Shaping a nanobody against ribosomal silencing factor RsfS

A tryptophan sits on a strand of RsfS, the ribosomal silencing factor of Desulfomonile tiedjei, beside a helix bearing a phenylalanine and a tyrosine. Our binder is a nanobody aimed at this aromatic patch. All structures and binding effects here are computed, not measured.

Target sequence: MAPEKTSKEKAEVFLRSALFKKAVDPVLIRLEKLTSLTDYFLIVSAGSGKQVKAIAEAIMQEAHDLGIPRLSAEGVQQGSWALLDYGDVIVHVFQKAVREFYDLEGLWAEAPREEFSRDLKEEIEAGANSPEEEDDWD

Starting nanobody: QVQLVETGGGLVQPGGSLKLSCAASGSLSGLLAMGWYRQAPGKQRELVATMRSDGLIYSEDSVKGRFTISRDNAKNTVYLQMNSLKPEDTAVYYCNAALERPKVEFYWGQGTQVTVSS

The two are predicted to dock like this:
Amino acid sequence: MAPEKTSKEKAEVFLRSALFKKAVDPVLIRLEKLTSLTDYFLIVSAGSGKQVKAIAEAIMQEAHDLGIPRLSAEGVQQGSWALLDYGDVIVHVFQKAVREFYDLEGLWAEAPREEFSRDLKEEIEAGANSPEEEDDWD
Amino acid sequence: QVQLVETGGGLVQPGGSLKLSCAASGSLSGLLAMGWYRQAPGKQRELVATMRSDGLIYSEDSVKGRFTISRDNAKNTVYLQMNSLKPEDTAVYYCNAALERPKVEFYWGQGTQVTVSS
């Protein structure tokens, strides 16, 4: 029997799809000891509503291809805040200003932030230095 | 469960005003924000204005200065005062509530039509 992906491994798969669509400022919040409803929040930002939708759709397609079941998806078409609930991982894709406004990170300030694997940290840093990622996606 | 009921939509001339109401029933424990989205035909639903539970307000740039969000906590009702209406404001307006208990949940009303036409 092949081993199942851990919750952190799922979150990192989702982040790779998001980074392919130029998501920025990822945060992984570990909730497993604070609530029984999920183990992690993965939070990323986008520059536009179109980009929020594109990121969410890329994550959903990758999860589908890997056989990772989704419990719900909210807000994808609206493009302000997409919420993808995979049970043990909940993905939040925000427009930058909306992320600051809702401040989920402040609501969970006491929760530990999880470090990403080394190769993924390098991908995050490479994307953060790209000139083309600074701006508006239509 | 939370139920949201919008009222106050209608047909108005350009330059006119409307006031939308959204009454919430059920428990609002964990409320993050209540506010308004809109969806014009053939377009994505977009955030218009929302009020965080501590009173902080966000408004879309195209409505700043024309739309004012307010809330009556005793009635669990959020309002959208829409002034100086333009034809591009024509849309179905949806009330939305975001609650965290403990995961984030979105609740939506059925929508109220606003039509701005000569």

Numbering runs sequentially along each chain, without an antibody scheme. Each round makes substitutions in the incumbent, the best binder so far, and is judged against it.

Is T50->V, in CDR2, a gain, a loss or neutral for binding? It is predicted to be neutral. Threonine and the similarly shaped valine both rest against target F101, suggesting that the hydroxyl adds little. T50 stays.

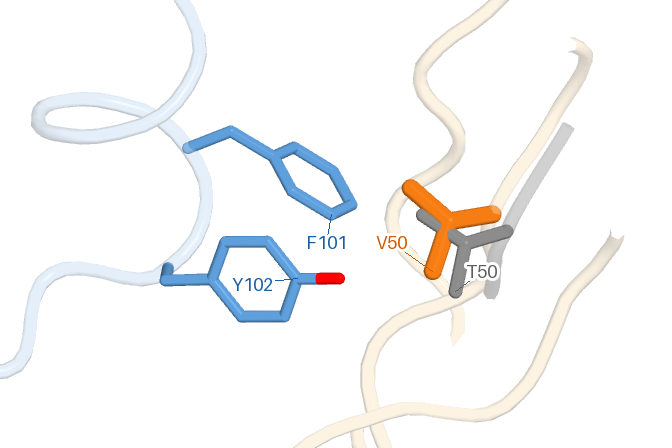
T50->V near target F101 and Y102, with the old side chain gray, the new one orange and target residues blue. The close-ups each come from a single predicted structure, whose polar contacts are dashed; the text counts only contacts that most of the models share.

If Y58->Q were made in CDR2, would binding suffer? Yes, it is expected to. The tyrosine lies against target F101, whereas the glutamine variant has no reliable modelled placement. A flexible amide is probably a poor replacement for a ring beside this aromatic partner.

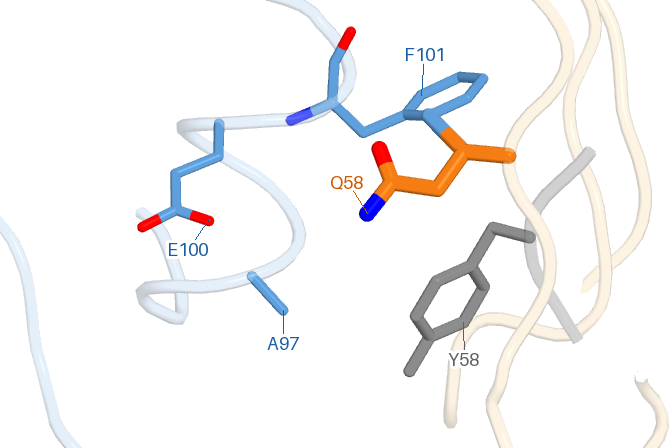
Y58->Q near target A97, E100 and F101.

Is a colleague right that F106->H, in CDR3, binds more poorly than the incumbent? Yes, according to the prediction. Phenylalanine leans on target E74 and W81; with histidine, the binding position is uncertain. The smaller, more polar ring may cover the tryptophan less well.

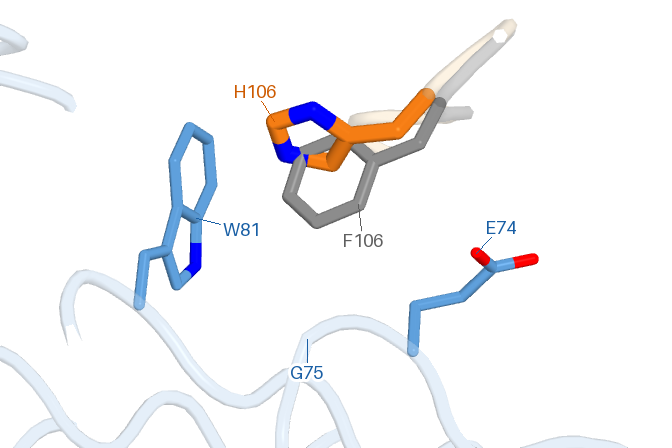
F106->H, laid onto the earlier design's pose, with target E74, G75 and W81.

Is M51->L, in CDR2, worth pursuing? No, its computed binding is worse. Methionine only grazes target F101, and the leucine variant cannot be placed with confidence. So faint a contact does not explain the loss.

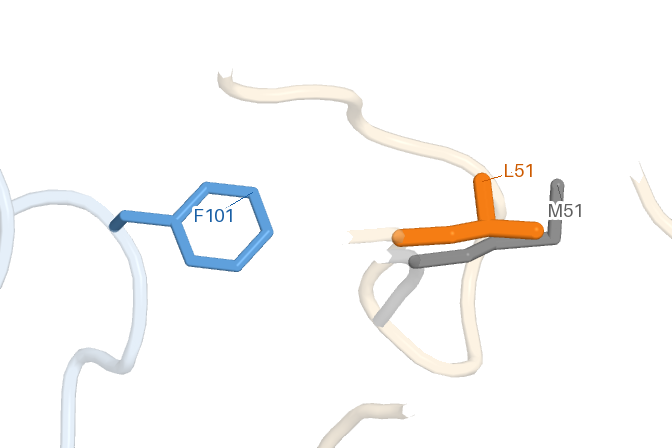
M51->L near target F101.

Does A98->Q + K103->R + V104->I, all in CDR3, weaken binding? No, it is predicted to strengthen it greatly, and this variant becomes the incumbent. Alanine scarcely reaches target W81 and Y102, while glutamine presses against both and hydrogen-bonds to the tyrosine. Arginine keeps lysine's salt bridge to target D85 and its packing against target L37, adding a hydrogen bond to that leucine's backbone. Isoleucine, like valine, meets target W81 and L83, and binder F106 now reaches L83 too. Fuller packing and added hydrogen bonds plausibly help, but no single substitution can take the credit.

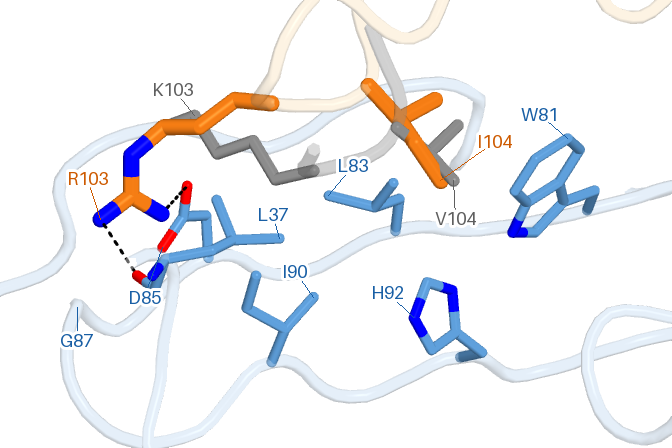
K103->R + V104->I among target L37, W81, L83, D85, G87, I90 and H92.

Is L32->D, in CDR1, expected to enhance or reduce affinity? It is expected to reduce it sharply. Leucine just brushes target W81 and L107, and the aspartate variant finds no dependable pose. Taking a charged group out of water is likely to be costly beside these hydrophobic residues.

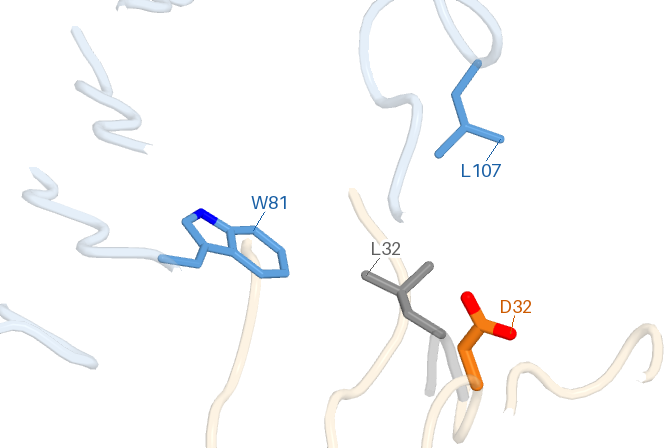
L32->D, laid onto the earlier design's pose, with target W81 and L107.

How would you label P102->V, in CDR3: gain, loss or neutral? It is a predicted gain, and becomes the incumbent. Both residues merely skim target L37, but their neighbours change. Binder R103 adds a hydrogen bond to the backbone of target G87, and binder I104 trades target W81 for L37. Removing proline's backbone constraint may let the loop settle more favorably.

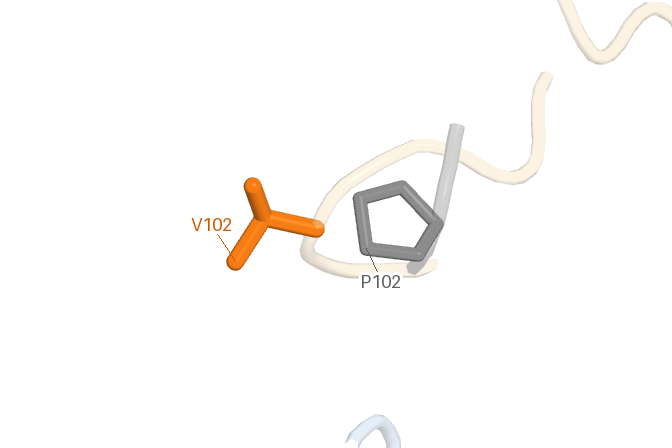
P102->V, with no target residue close enough to be drawn.

Would binding suffer with R52->G in CDR2? Yes, severely, in the model. Arginine lies along target F101 and hydrogen-bonds to its backbone. Glycine has no side chain for either job, which may be why the variant lacks a trustworthy pose.

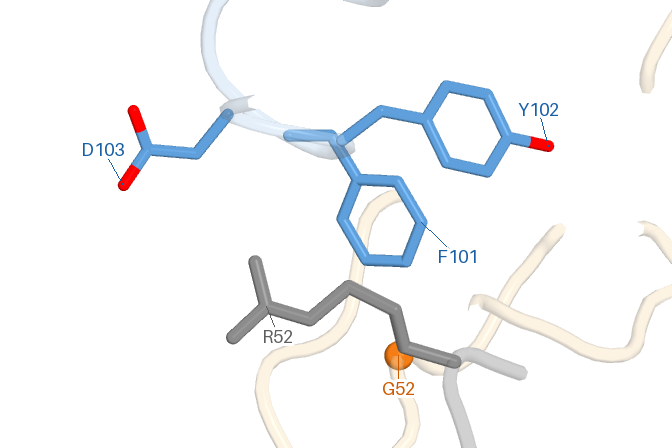
R52->G near target F101, Y102 and D103.

A colleague thinks L32->F binds more poorly than the incumbent; is that so? Yes, it is predicted to bind far more poorly. In this incumbent, the CDR1 leucine rests on target W81. Phenylalanine keeps that contact and reaches target Y102 and L104, while binder I104 switches from target L37 back to W81 and binder V102 settles against L37. Despite its wider reach, the ring may be too bulky to leave the loops well seated.

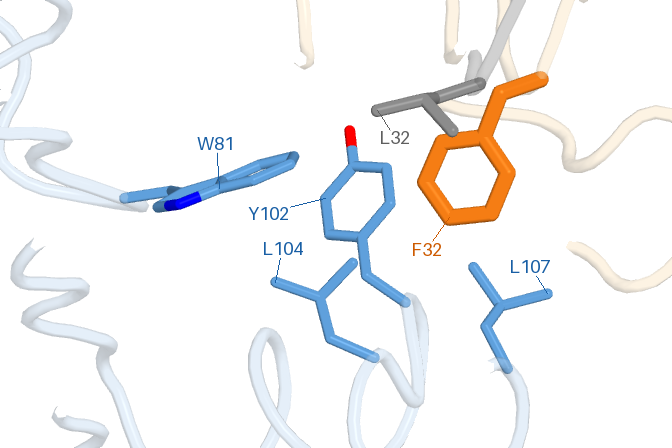
L32->F among target W81, Y102, L104 and L107.

Is L56->F, in CDR2, worth pursuing? No, modelled binding is worse. Both side chains sit against target F101, so the larger one finds no new partner. The contacts do not reveal why it does worse.

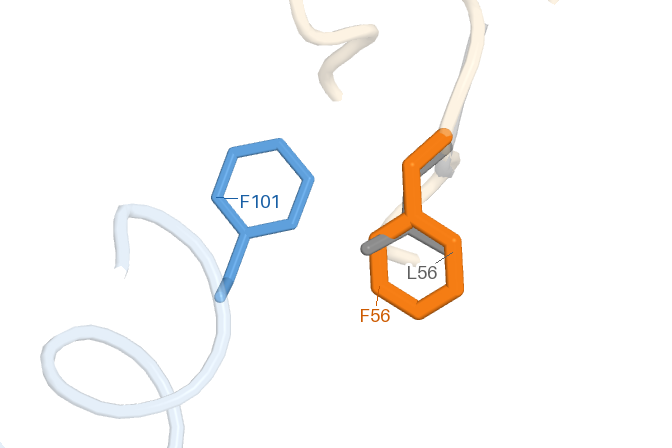
L56->F beside target F101.

Does L32->N weaken binding? Yes, the predicted drop is large. Leucine contacts target W81, whereas the asparagine variant has no convincing placement. Since this neutral amide fares badly, as aspartate did, polarity seems to be a problem even without charge.

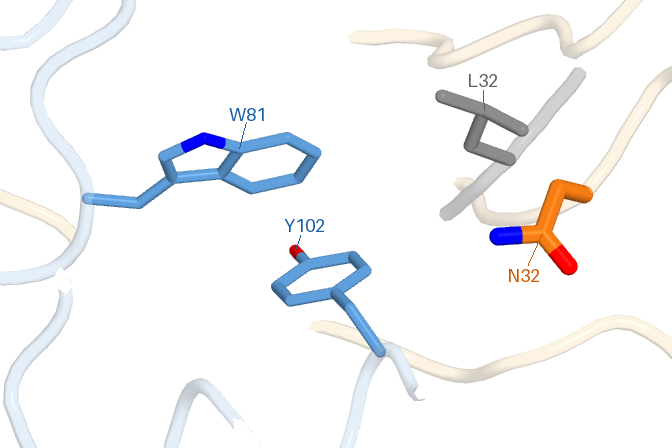
L32->N near target W81 and Y102.

Should L32->Y be expected to raise or lower affinity? It is expected to lower it greatly. Tyrosine gives up leucine's contact with target W81, instead touching target Y102, L104 and L107 and hydrogen-bonding to the Y102 backbone. Binder I104 again moves from target L37 to W81, and binder Q44 loses its hydrogen bond to the backbone of target Q77. As with phenylalanine, the ring appears to disturb the fit.

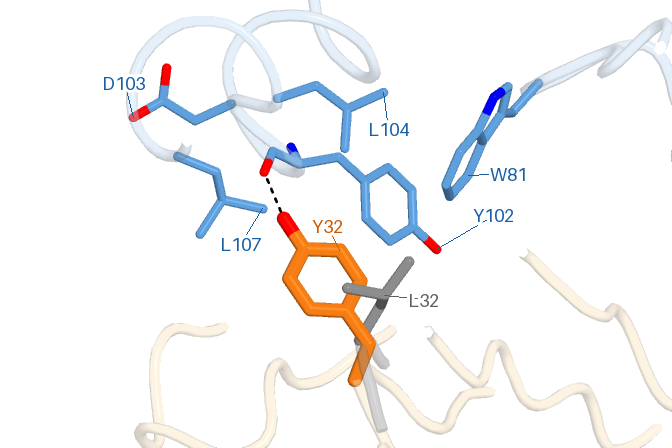
L32->Y among target W81, Y102, D103, L104 and L107.

Gain, loss or neutral: which describes R103->T, in CDR3? It is a large computed loss. Arginine packs against target L37, hydrogen-bonds to the backbones of target L37 and G87, and forms a salt bridge with target D85. Threonine manages only a hydrogen bond to D85. Elsewhere, binder I104 regains target W81, but binder L32, Q44 and Y58 lose their contacts with target W81, Q77 and A97, respectively. The long, charged side chain seems to anchor the wider interface.

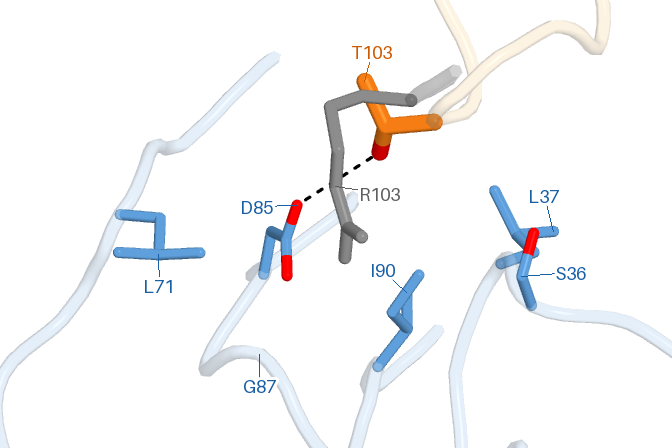
R103->T near target S36, L37, L71, D85, G87 and I90.

If L32->I were made, would binding suffer? No, it is predicted to improve, and this variant becomes the incumbent. Isoleucine keeps leucine's contact with target W81 and adds target Y102. Branching closer to the backbone apparently lets it meet both rings without aromatic bulk. The hydrogen bond from binder Q44 to target Q77 disappears, suggesting that it is dispensable.

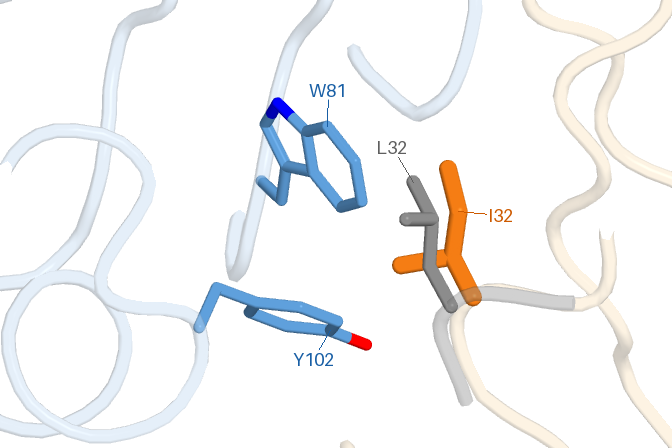
L32->I beside target W81 and Y102.

Is my colleague right that I57->V, in CDR2, binds more poorly than the incumbent? No, predicted binding is comparable, and I57 stays. Either residue hardly touches target F101, so trimming a carbon probably removes little from the interface.

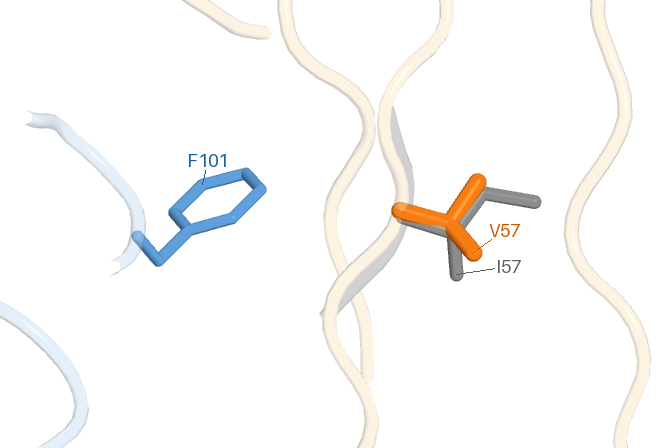
I57->V near target F101.

The best design overall carries L32->I + A98->Q + P102->V + K103->R + V104->I. It is predicted to bind far better than the starting nanobody, with a confidently modelled interface.

Final nanobody: QVQLVETGGGLVQPGGSLKLSCAASGSLSGLIAMGWYRQAPGKQRELVATMRSDGLIYSEDSVKGRFTISRDNAKNTVYLQMNSLKPEDTAVYYCNAQLERVRIEFYWGQGTQVTVSS

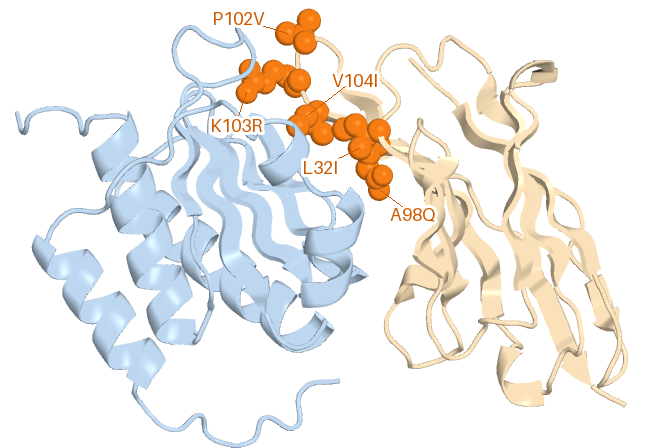
The whole final complex, with the target pale blue, the binder pale orange and side chains that differ from the start as orange spheres.

Against target W81 and Y102, the predictions favor a medium-sized aliphatic side chain at binder position 32, with isoleucine the best tried. Avoid small polar residues and aromatic rings there. Binder Q98 also meets this pair, though it was tested only in combination. Keep phenylalanine at binder 106, covering target W81 and L83, in preference to histidine.

Toward target D85 and the backbones of L37 and G87, the predictions favor a long, positive hydrogen-bond donor, arginine, at binder 103. Valine outperforms proline just before it, and the isoleucine just after supplies hydrophobic packing against target L37 and L83.

Around target F101, they favor keeping binder R52 for its backbone hydrogen bond, Y58 for its ring and L56 for compact packing, along with M51. Binder positions 50 and 57 tolerate valine without benefit. Throughout, suitable shape and polarity appear to matter more than simply touching more of the target.